# Fitting a minibinder to a TetR regulator

The site on this TetR family transcriptional regulator from Gordonia amarae poses a mixed chemical problem. Its helices expose aliphatic side chains and flat patches of alanine, with aromatic rings, arginines and aspartates close by. A binder has to cover the greasy surface without stranding those charges away from water.

Target sequence: MLASATAVLAESGPSGVTIDRVLSDSGAPRGSVYHHFPGGRTEIITRAGQSAAEKAIGRYRELAADNDTAGLVDALVDRWKRNLIDHDFRRGCPILALAVDDLSAVPELDGDIADTFVTWRTIAARVLERDGVPAPRSERLATLIVTAVEGAVAMCRSTRSIVPLDDVAAELRALVETALHRPD

The starting minibinder had 63 residues and two helices, the second making most of the contacts.

Starting sequence: SFSAEELKEFIKSGQADVKDYEKMIAAEEANGGGNPKLLKQLKKEKRITQILIKVLKIVLDMM

This is the structural model for those sequences.
């Protein structure tokens, strides 16, 4: 590796050194199982990320279709409680797990994660607006619902307890009820 | 579309690649602080592979 990088530098200068040339010259393995994807690692990352995002958005859209705001909160919380218990608290939200990482090296994945959060917020805000809470409060409350549920899931996973989701559900129900009587 | 066994193999291969990148970065830094462009590229390749491993683990956990 080091000798190959030095040789490429001597031939081409600093701008001519690439990881492909270093790996090629040294004979180092490149993870041969990835070569059947034309885009390599990045293609695998973005396809898996898009699949996770589509499922995450689809779930919110499904639960929002026939529920008022309190029903949406309850449905999200109940779905996550089942998922955590069924998998022995080993599985959190894949969107949040990716979001807390630095994804700048794979900007397409970074964008898909950001778009997922924006879409979740939009779905929740539309349910709130349908119930009679006008913008911009609908948008602020939608942010609170999304972030509180996501934070509770992470906390449930870490503490191996459903109590954080129960606490968030109770407080969000109370807050939504207040907002419906004082929408401004 | 990948089996659990295939995902585990991809994860193992990626972990080995990360270790190779770490060795290459360390060797380059020890050589007078190293070539900045090469170090930047090596760190980027390492990071992409770390993200890949994380995504594959998420997919494996969802199976």
């Amino acid at each position: 590796m080091l000798a190959s990088a030095t040789a490429v530098l001597a031939e081409s200068g600093p701008s001519g050194v690439t990881i492909d040339r270093v790996l090629s010259d040294s004979g180092a393995p490149r993870g041969s199982v990835y070569h059947h994807f034309p885009g390599g690692r990045t293609e695998i990352i973005t396809r898996a990320g898009q699949s996770a995002a589509e499922k995450a958005i689809g779930r919110y859209r499904e639960l929002a279709a026939d529920n008022d705001t309190a029903g949406l909160v309850d449905a999200l919380v109940d779905r996550w409680k089942r998922n955590l218990i069924d998998h022995d608290f080993r599985r959190g939200c894949p969107i949040l797990a990716l979001a807390v990482d630095d994804l700048s090296a794979v900007p397409e994945l970074d964008g898909d994660i950001a778009d997922t959060f924006v879409t979740w917020r939009t779905i929740a805000a539309r349910v709130l607006e349908r119930d009679g809470v006008p913008a911009p409060r609908s948008e602020r409350l939608a942010t609170l619902i999304v972030t509180a549920v996501e934070g509770a899931v992470a906390m449930c996973r870490s503490t191996r307890s459903i109590v954080p989701l129960d606490d968030v559900a109770a407080e969000l129900r109370a807050l939504v009820e207040t907002a419906l009587h004082r929408p401004d | 579309s990948f089996s659990a066994e295939e995902l585990k193999e991809f994860i193992k291969s990626g972990q080995a690649d990360v270790k190779d990148y770490e060795k290459m970065i360390a060797a380059e830094e020890a050589n007078g602080g190293g070539n900045p462009k090469l170090l930047k590229q090596l760190k980027k390749e390492k990071r992409i592979t770390q993200i890949l491993i994380k995504v594959l683990k998420i997919v494996l956990d969802m199976m």

All structures and effects on binding here are computational calls from a predicted interface, and none was measured. Each design was built on the best one so far, the template, and its swaps were carried forward only if it improved on that template.

## Around the turn between the helices

The first swap, K37E, reversed a charge early in binder helix 2, where the lysine had no stable partner on the target. Predicted binding was enhanced, and this design became the template. The glutamate only grazed target L9 and P14, but binder F10, L38 and Q41 picked up target F37, A5 and P14 respectively, while Q41 left target I19. With no salt bridge to explain it, the benefit may have come from a small reseating of the binder.

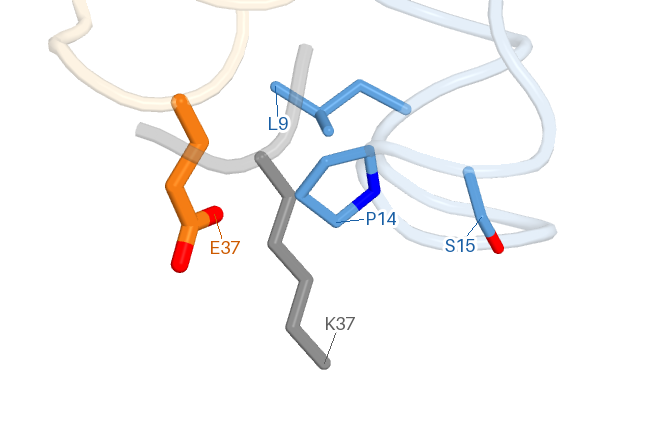
K37E beside target L9, P14 and S15, with the old side chain gray, the new one orange and target residues blue. In every panel, a dashed line is a polar contact in that particular model; the text follows the consensus of the predictions, so the two can differ.

Next door, L38I altered a leucine that lay against target A5, L9 and V17. The computed result was a binder likely looser than the template. Isoleucine held none of those contacts, and binder S13 also came off target V33. The two side chains are equally large, so branching nearer the backbone probably gave the wrong shape to reach this patch.

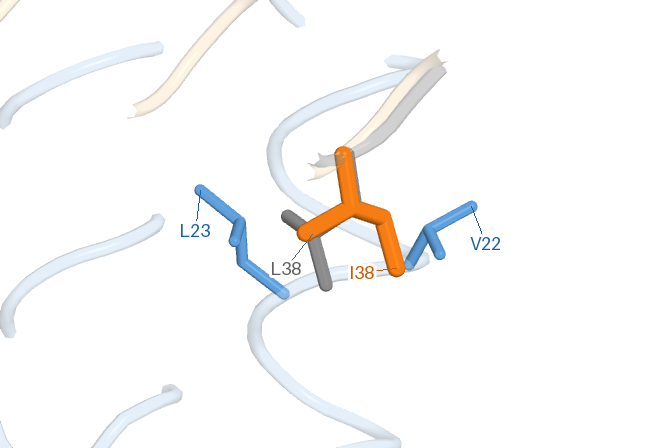
L38I with target V22 and L23, the old binder superposed on the new pose.

E28H+N35D+E45D changed both helices and the loop between them. Binder E28 had rested on target L2, N35 had brushed target L9, and E45 had touched target T18 while making a salt bridge and a backbone hydrogen bond with target R41. In terms of predicted binding, the design was on par with the template, which stayed. The pose shifted and H28 and D35 had no lasting contacts, but D45 kept both links to target R41, and binder Y21 gained a hydrogen bond to it. Preserving that charge pair may have cushioned the losses.

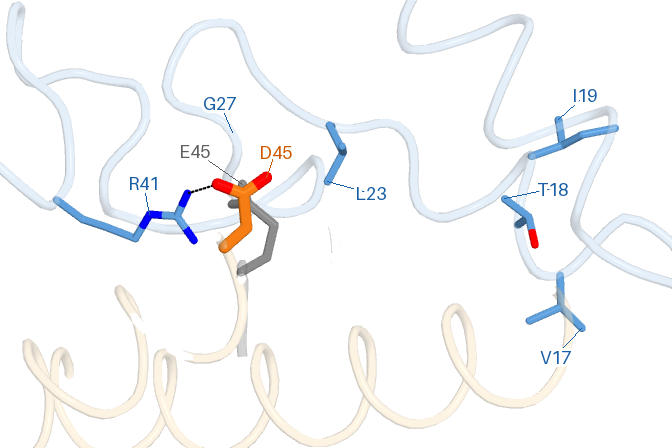
E45D among target V17, T18, I19 and R41.

## Helix 1 and the rim of the site

Y21F removed the hydroxyl from a binder tyrosine that leaned on target I19. With phenylalanine in place, the binder was predicted to underperform the template. The ring still met I19, but farther along helix 1, F10 and G14 lost their backbone hydrogen bonds to target Y34. The hydroxyl may have helped position the helix, although the local contacts do not show how.

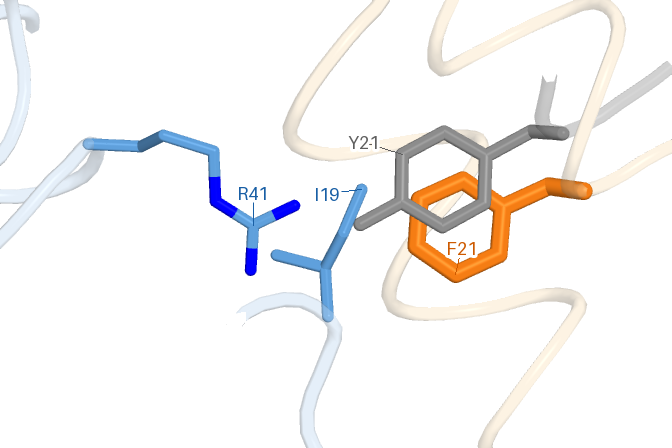
Y21F next to target I19 and R41.

S13R put a long, charged side chain where a serine had sat against target V33. Modelled binding was diminished. The arginine found no steady partner, binder G14 lost its hydrogen bond to target Y34, and binder Q41 let go of target P14 and the V17 backbone. A close approach to valine presumably suits a small residue better than a bulky cation.

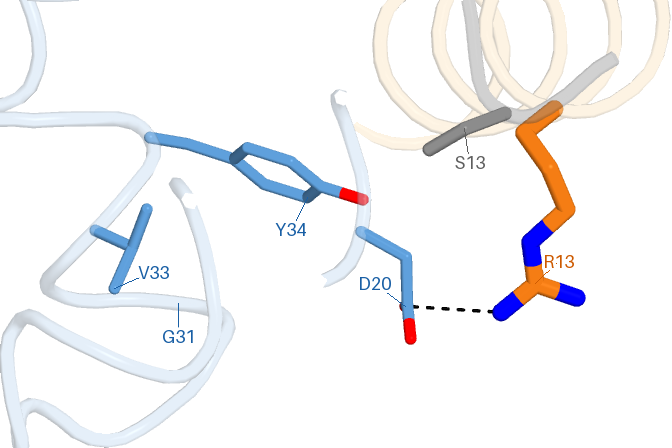
S13R near target D20, G31, V33 and Y34.

E37Y replaced the glutamate that skimmed target L9 and P14 with an aromatic ring. The prediction pointed to looser binding than the template's. The tyrosine did settle on target V17, but binder Q41 lost its packing there and on target P14, and binder E45 moved from target T18 to I19. The ring seems to have won its contact at a neighbour's expense.

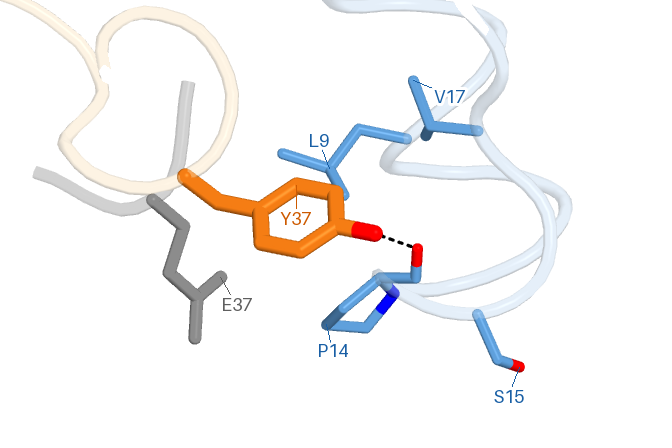
E37Y with target L9, P14, S15 and V17.

## Along helix 2

I58R introduced a charge where isoleucine had covered target P94 and L98. For binding, the calculation put it about level with the template, so it was not kept. Arginine retained both contacts and added target A97, probably because its aliphatic stem can stand in for a hydrophobic residue. Elsewhere, binder M62 gained contacts with target A56 and R59, while binder R47 lost its salt bridge to target D101, and these changes may have cancelled out.

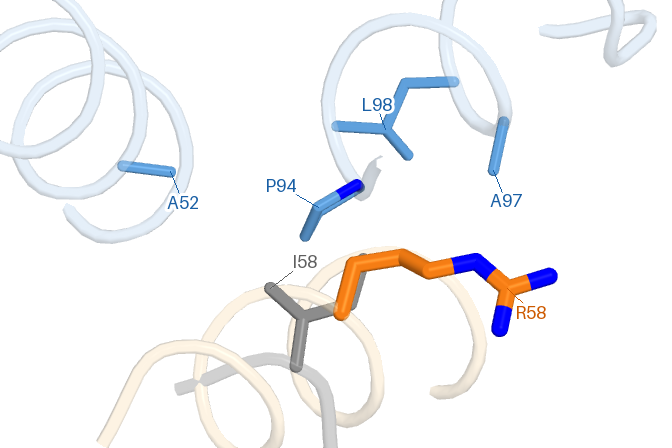
I58R against target A52, P94, A97 and L98.

In L7I+K44Y+T49S, only one of the outgoing residues had engaged the target consistently: binder T49, hydrogen bonded to target R41. With these swaps in place, the binder was predicted to outperform the template, and all three were carried forward. Y44 lay on target A105, S49 kept the hydrogen bond, and I7 stayed out of the interface. Binder L56 also reached target I44, although helix 1 lost its backbone hydrogen bonds to target Y34. The new tyrosine contact is a plausible contributor, but no swap was tested alone.

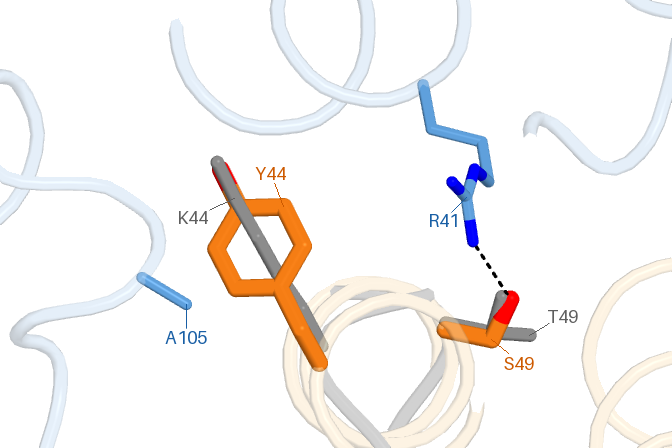
T49S and K44Y with target R41 and A105.

I48E placed an acid where the binder's isoleucine had pressed against target R41. Predicted binding was sharply diminished. Glutamate still touched the arginine but formed no salt bridge with it. Meanwhile binder Y44 left target A105, and binder R47 lost its pairing with target D101. Target R41 already had binder E45 as a counterion, so position 48 probably serves as nonpolar cover, where a carboxylate is costly to bury.

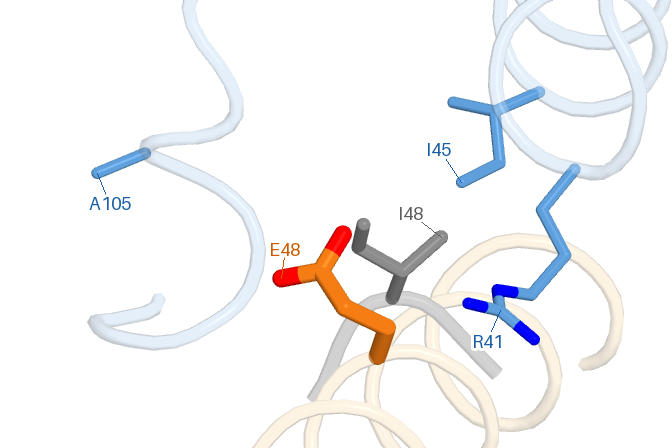
I48E beside target R41, I45 and A105.

R47F exchanged an arginine that made a salt bridge to target D101 and a hydrogen bond to the backbone of target D102. This binder was computed to be far looser than the template. Phenylalanine lay on target A105, which binder Y44 vacated, and binder I51 and K54 lost packing on target L103 and A97. A ring can replace neither polar interaction, which likely explains the poor match to this acidic loop.

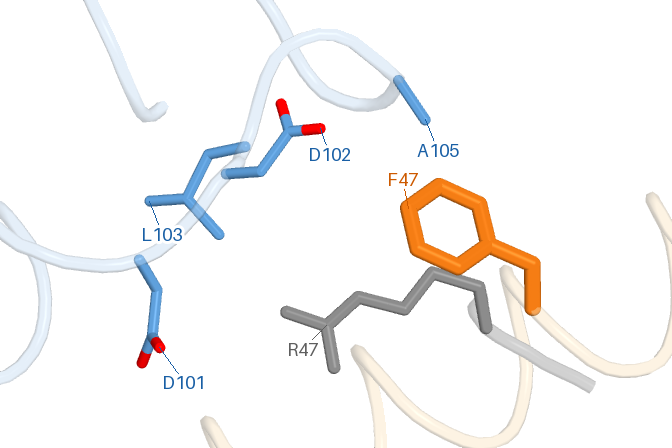
R47F at target D101, D102, L103 and A105.

## The aromatic patch

F2L+F10L+S49T shrank two rings and restored the earlier threonine. Binder F2 had touched target F37, I44 and R47, binder F10 had touched target V33, F37 and I44, and binder S49 had hydrogen bonded to target R41. In terms of expected binding, the design was inferior to the template. T49 kept the hydrogen bond, but the leucine at position 2 held only target F37, and the one at 10 lay on target V33 and Y34. Both positions thus lost target I44, as did binder L56. Uncovering that residue may have been the cost, though the swaps cannot be separated.

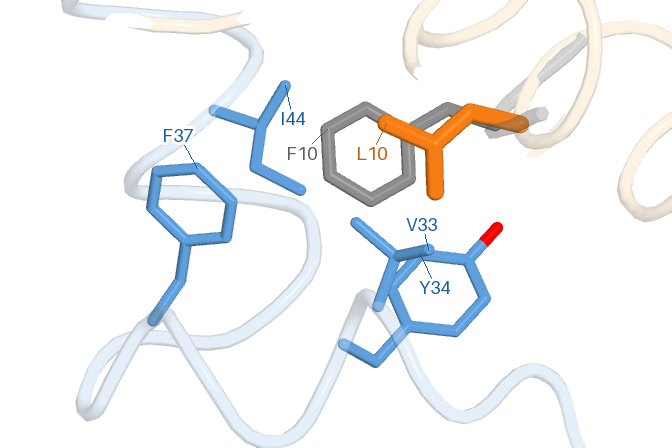
F10L among target V33, Y34, F37 and I44.

F10Y added just a hydroxyl to the ring lying on target V33, F37 and I44. With tyrosine there, the modelled binder fell short of the template. The ring kept target V33 and F37 but traded I44 for Y34, and binder F2 lost target I44 as well. As with leucine, the inference is that phenylalanine best fits the nonpolar corner by target I44.

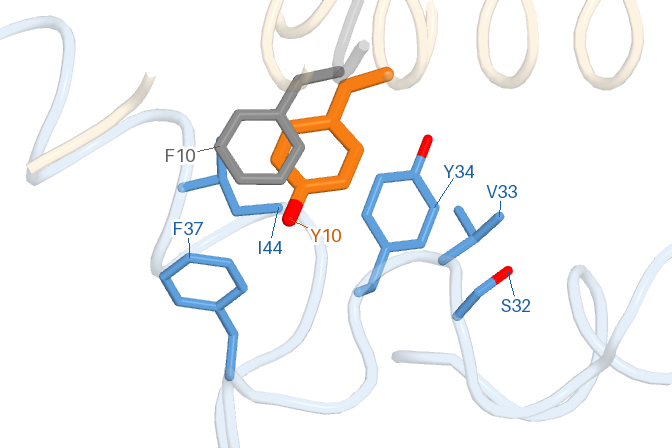
F10Y with target S32, V33, Y34, F37 and I44.

## The alanine surface

V59A trimmed a valine late in helix 2 that sat on target A48. Computed binding was enhanced, and the alanine joined the template. It barely reached A48, yet binder Q41, R47 and I48 gained packing on target I19, A105 and V106 respectively, while binder Y21 left I19. Less bulk against this flat surface may have let the rest of helix 2 settle more closely.

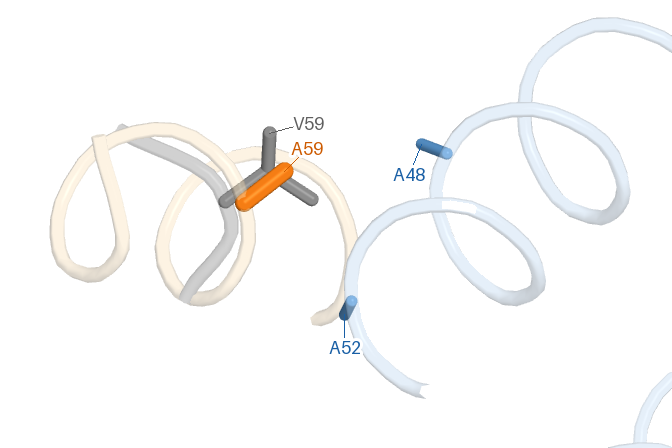
V59A opposite target A48 and A52.

## The flanks and core of the interface

F2Y+F10Y+E28D added hydroxyls to both rings and shortened an acid. In this template, binder F2 contacted target F37, I44 and R47, binder F10 contacted target V33, Y34, F37 and I44, and binder E28 just reached target A5. The predicted outcome was much looser binding. Y2 retained only target F37, Y10 only target V33 and Y34, and D28 grazed target L9. The retreat from target I44 echoed F10Y alone, but the larger penalty cannot be assigned to one swap.

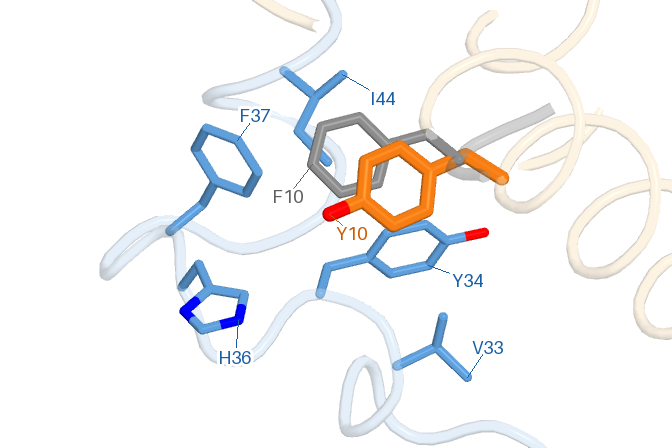
F10Y near target V33, Y34, H36, F37 and I44.

E28R+I48M+I51A changed the same peripheral glutamate, near target A5, and two central isoleucines. Binder I48 had rested on target R41 and V106, and binder I51 on target I45, L103 and V106. For binding, the calculation made this design far inferior to the template. R28 brushed target V22 and M48 kept its predecessor's partners, but A51 scarcely reached its own, and binder R47 lost its hold on target D101, D102 and A105. A cavity at position 51 is a reasonable suspect, although the other swaps may share the blame.

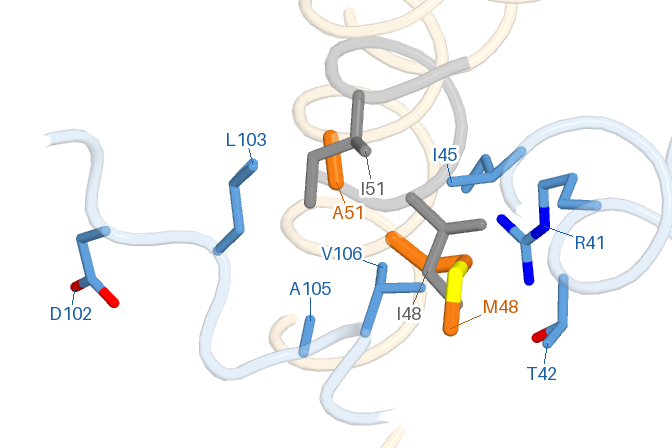
I48M and I51A among target R41, I45, L103, A105 and V106.

M62N put a short amide in place of a methionine that lay across target A52, K55 and A56 and made a backbone hydrogen bond to target R59. With asparagine in place, the binder was predicted to underperform the template by a wide margin. All those contacts went, leaving only glancing ones with target R91 and P94, and binder D61 exchanged its salt bridge to R91 for a backbone hydrogen bond. Methionine's nonpolar reach probably anchored this end of the helix.

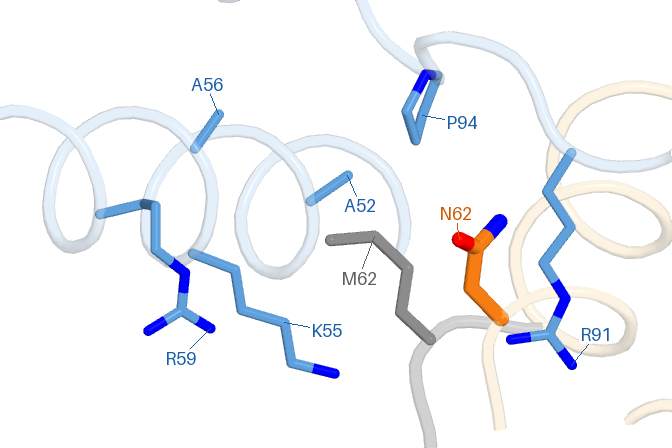
M62N with target A52, K55, A56, R59, R91 and P94.

## The whole interface

The best design was the template that emerged from V59A. It carried L7I+K37E+K44Y+T49S+V59A and was predicted to bind far better than the starting minibinder.

Final sequence: SFSAEEIKEFIKSGQADVKDYEKMIAAEEANGGGNPELLKQLKYEKRISQILIKVLKIALDMM

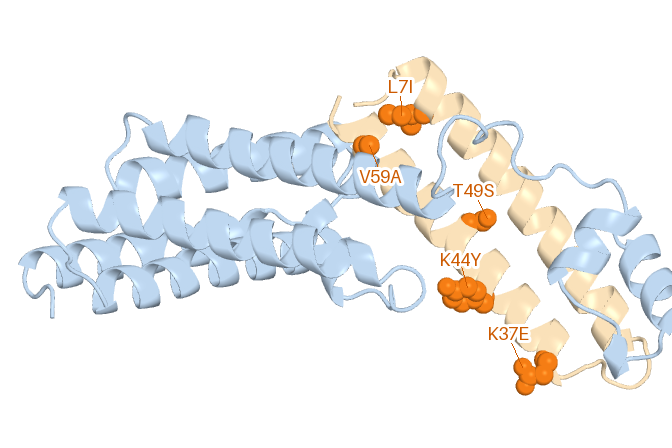
The final complex, with the target pale blue, the binder pale orange and side chains that differ from the start as orange spheres.

For this target, the predictions favor a nonpolar stripe along binder helix 2. I48 and I51 sit in its middle, L52, V55 and L56 cover the target helix around I44 and I45, and a long hydrophobic side chain at 62 holds the end. Polar partners border the stripe: binder E45 and S49 for target R41, binder R47 and K54 for target D101, and binder D61 for target R91. Of these positions, 52, 54, 55, 56 and 61 were never varied, so their roles rest on modelled contacts alone.

The predictions also favor phenylalanine at binder position 10 and probably at 2, tyrosine at 21, glutamate at 37, leucine at 38, and small residues at 13 and 59. Tyrosine at 44 was favored as part of a combination, and position 58 accepted either isoleucine or arginine. They argue against an acid at 48, a ring in place of the arginine at 47, a short polar residue at 62, and, less certainly, hollowing out position 51 or uncovering target I44.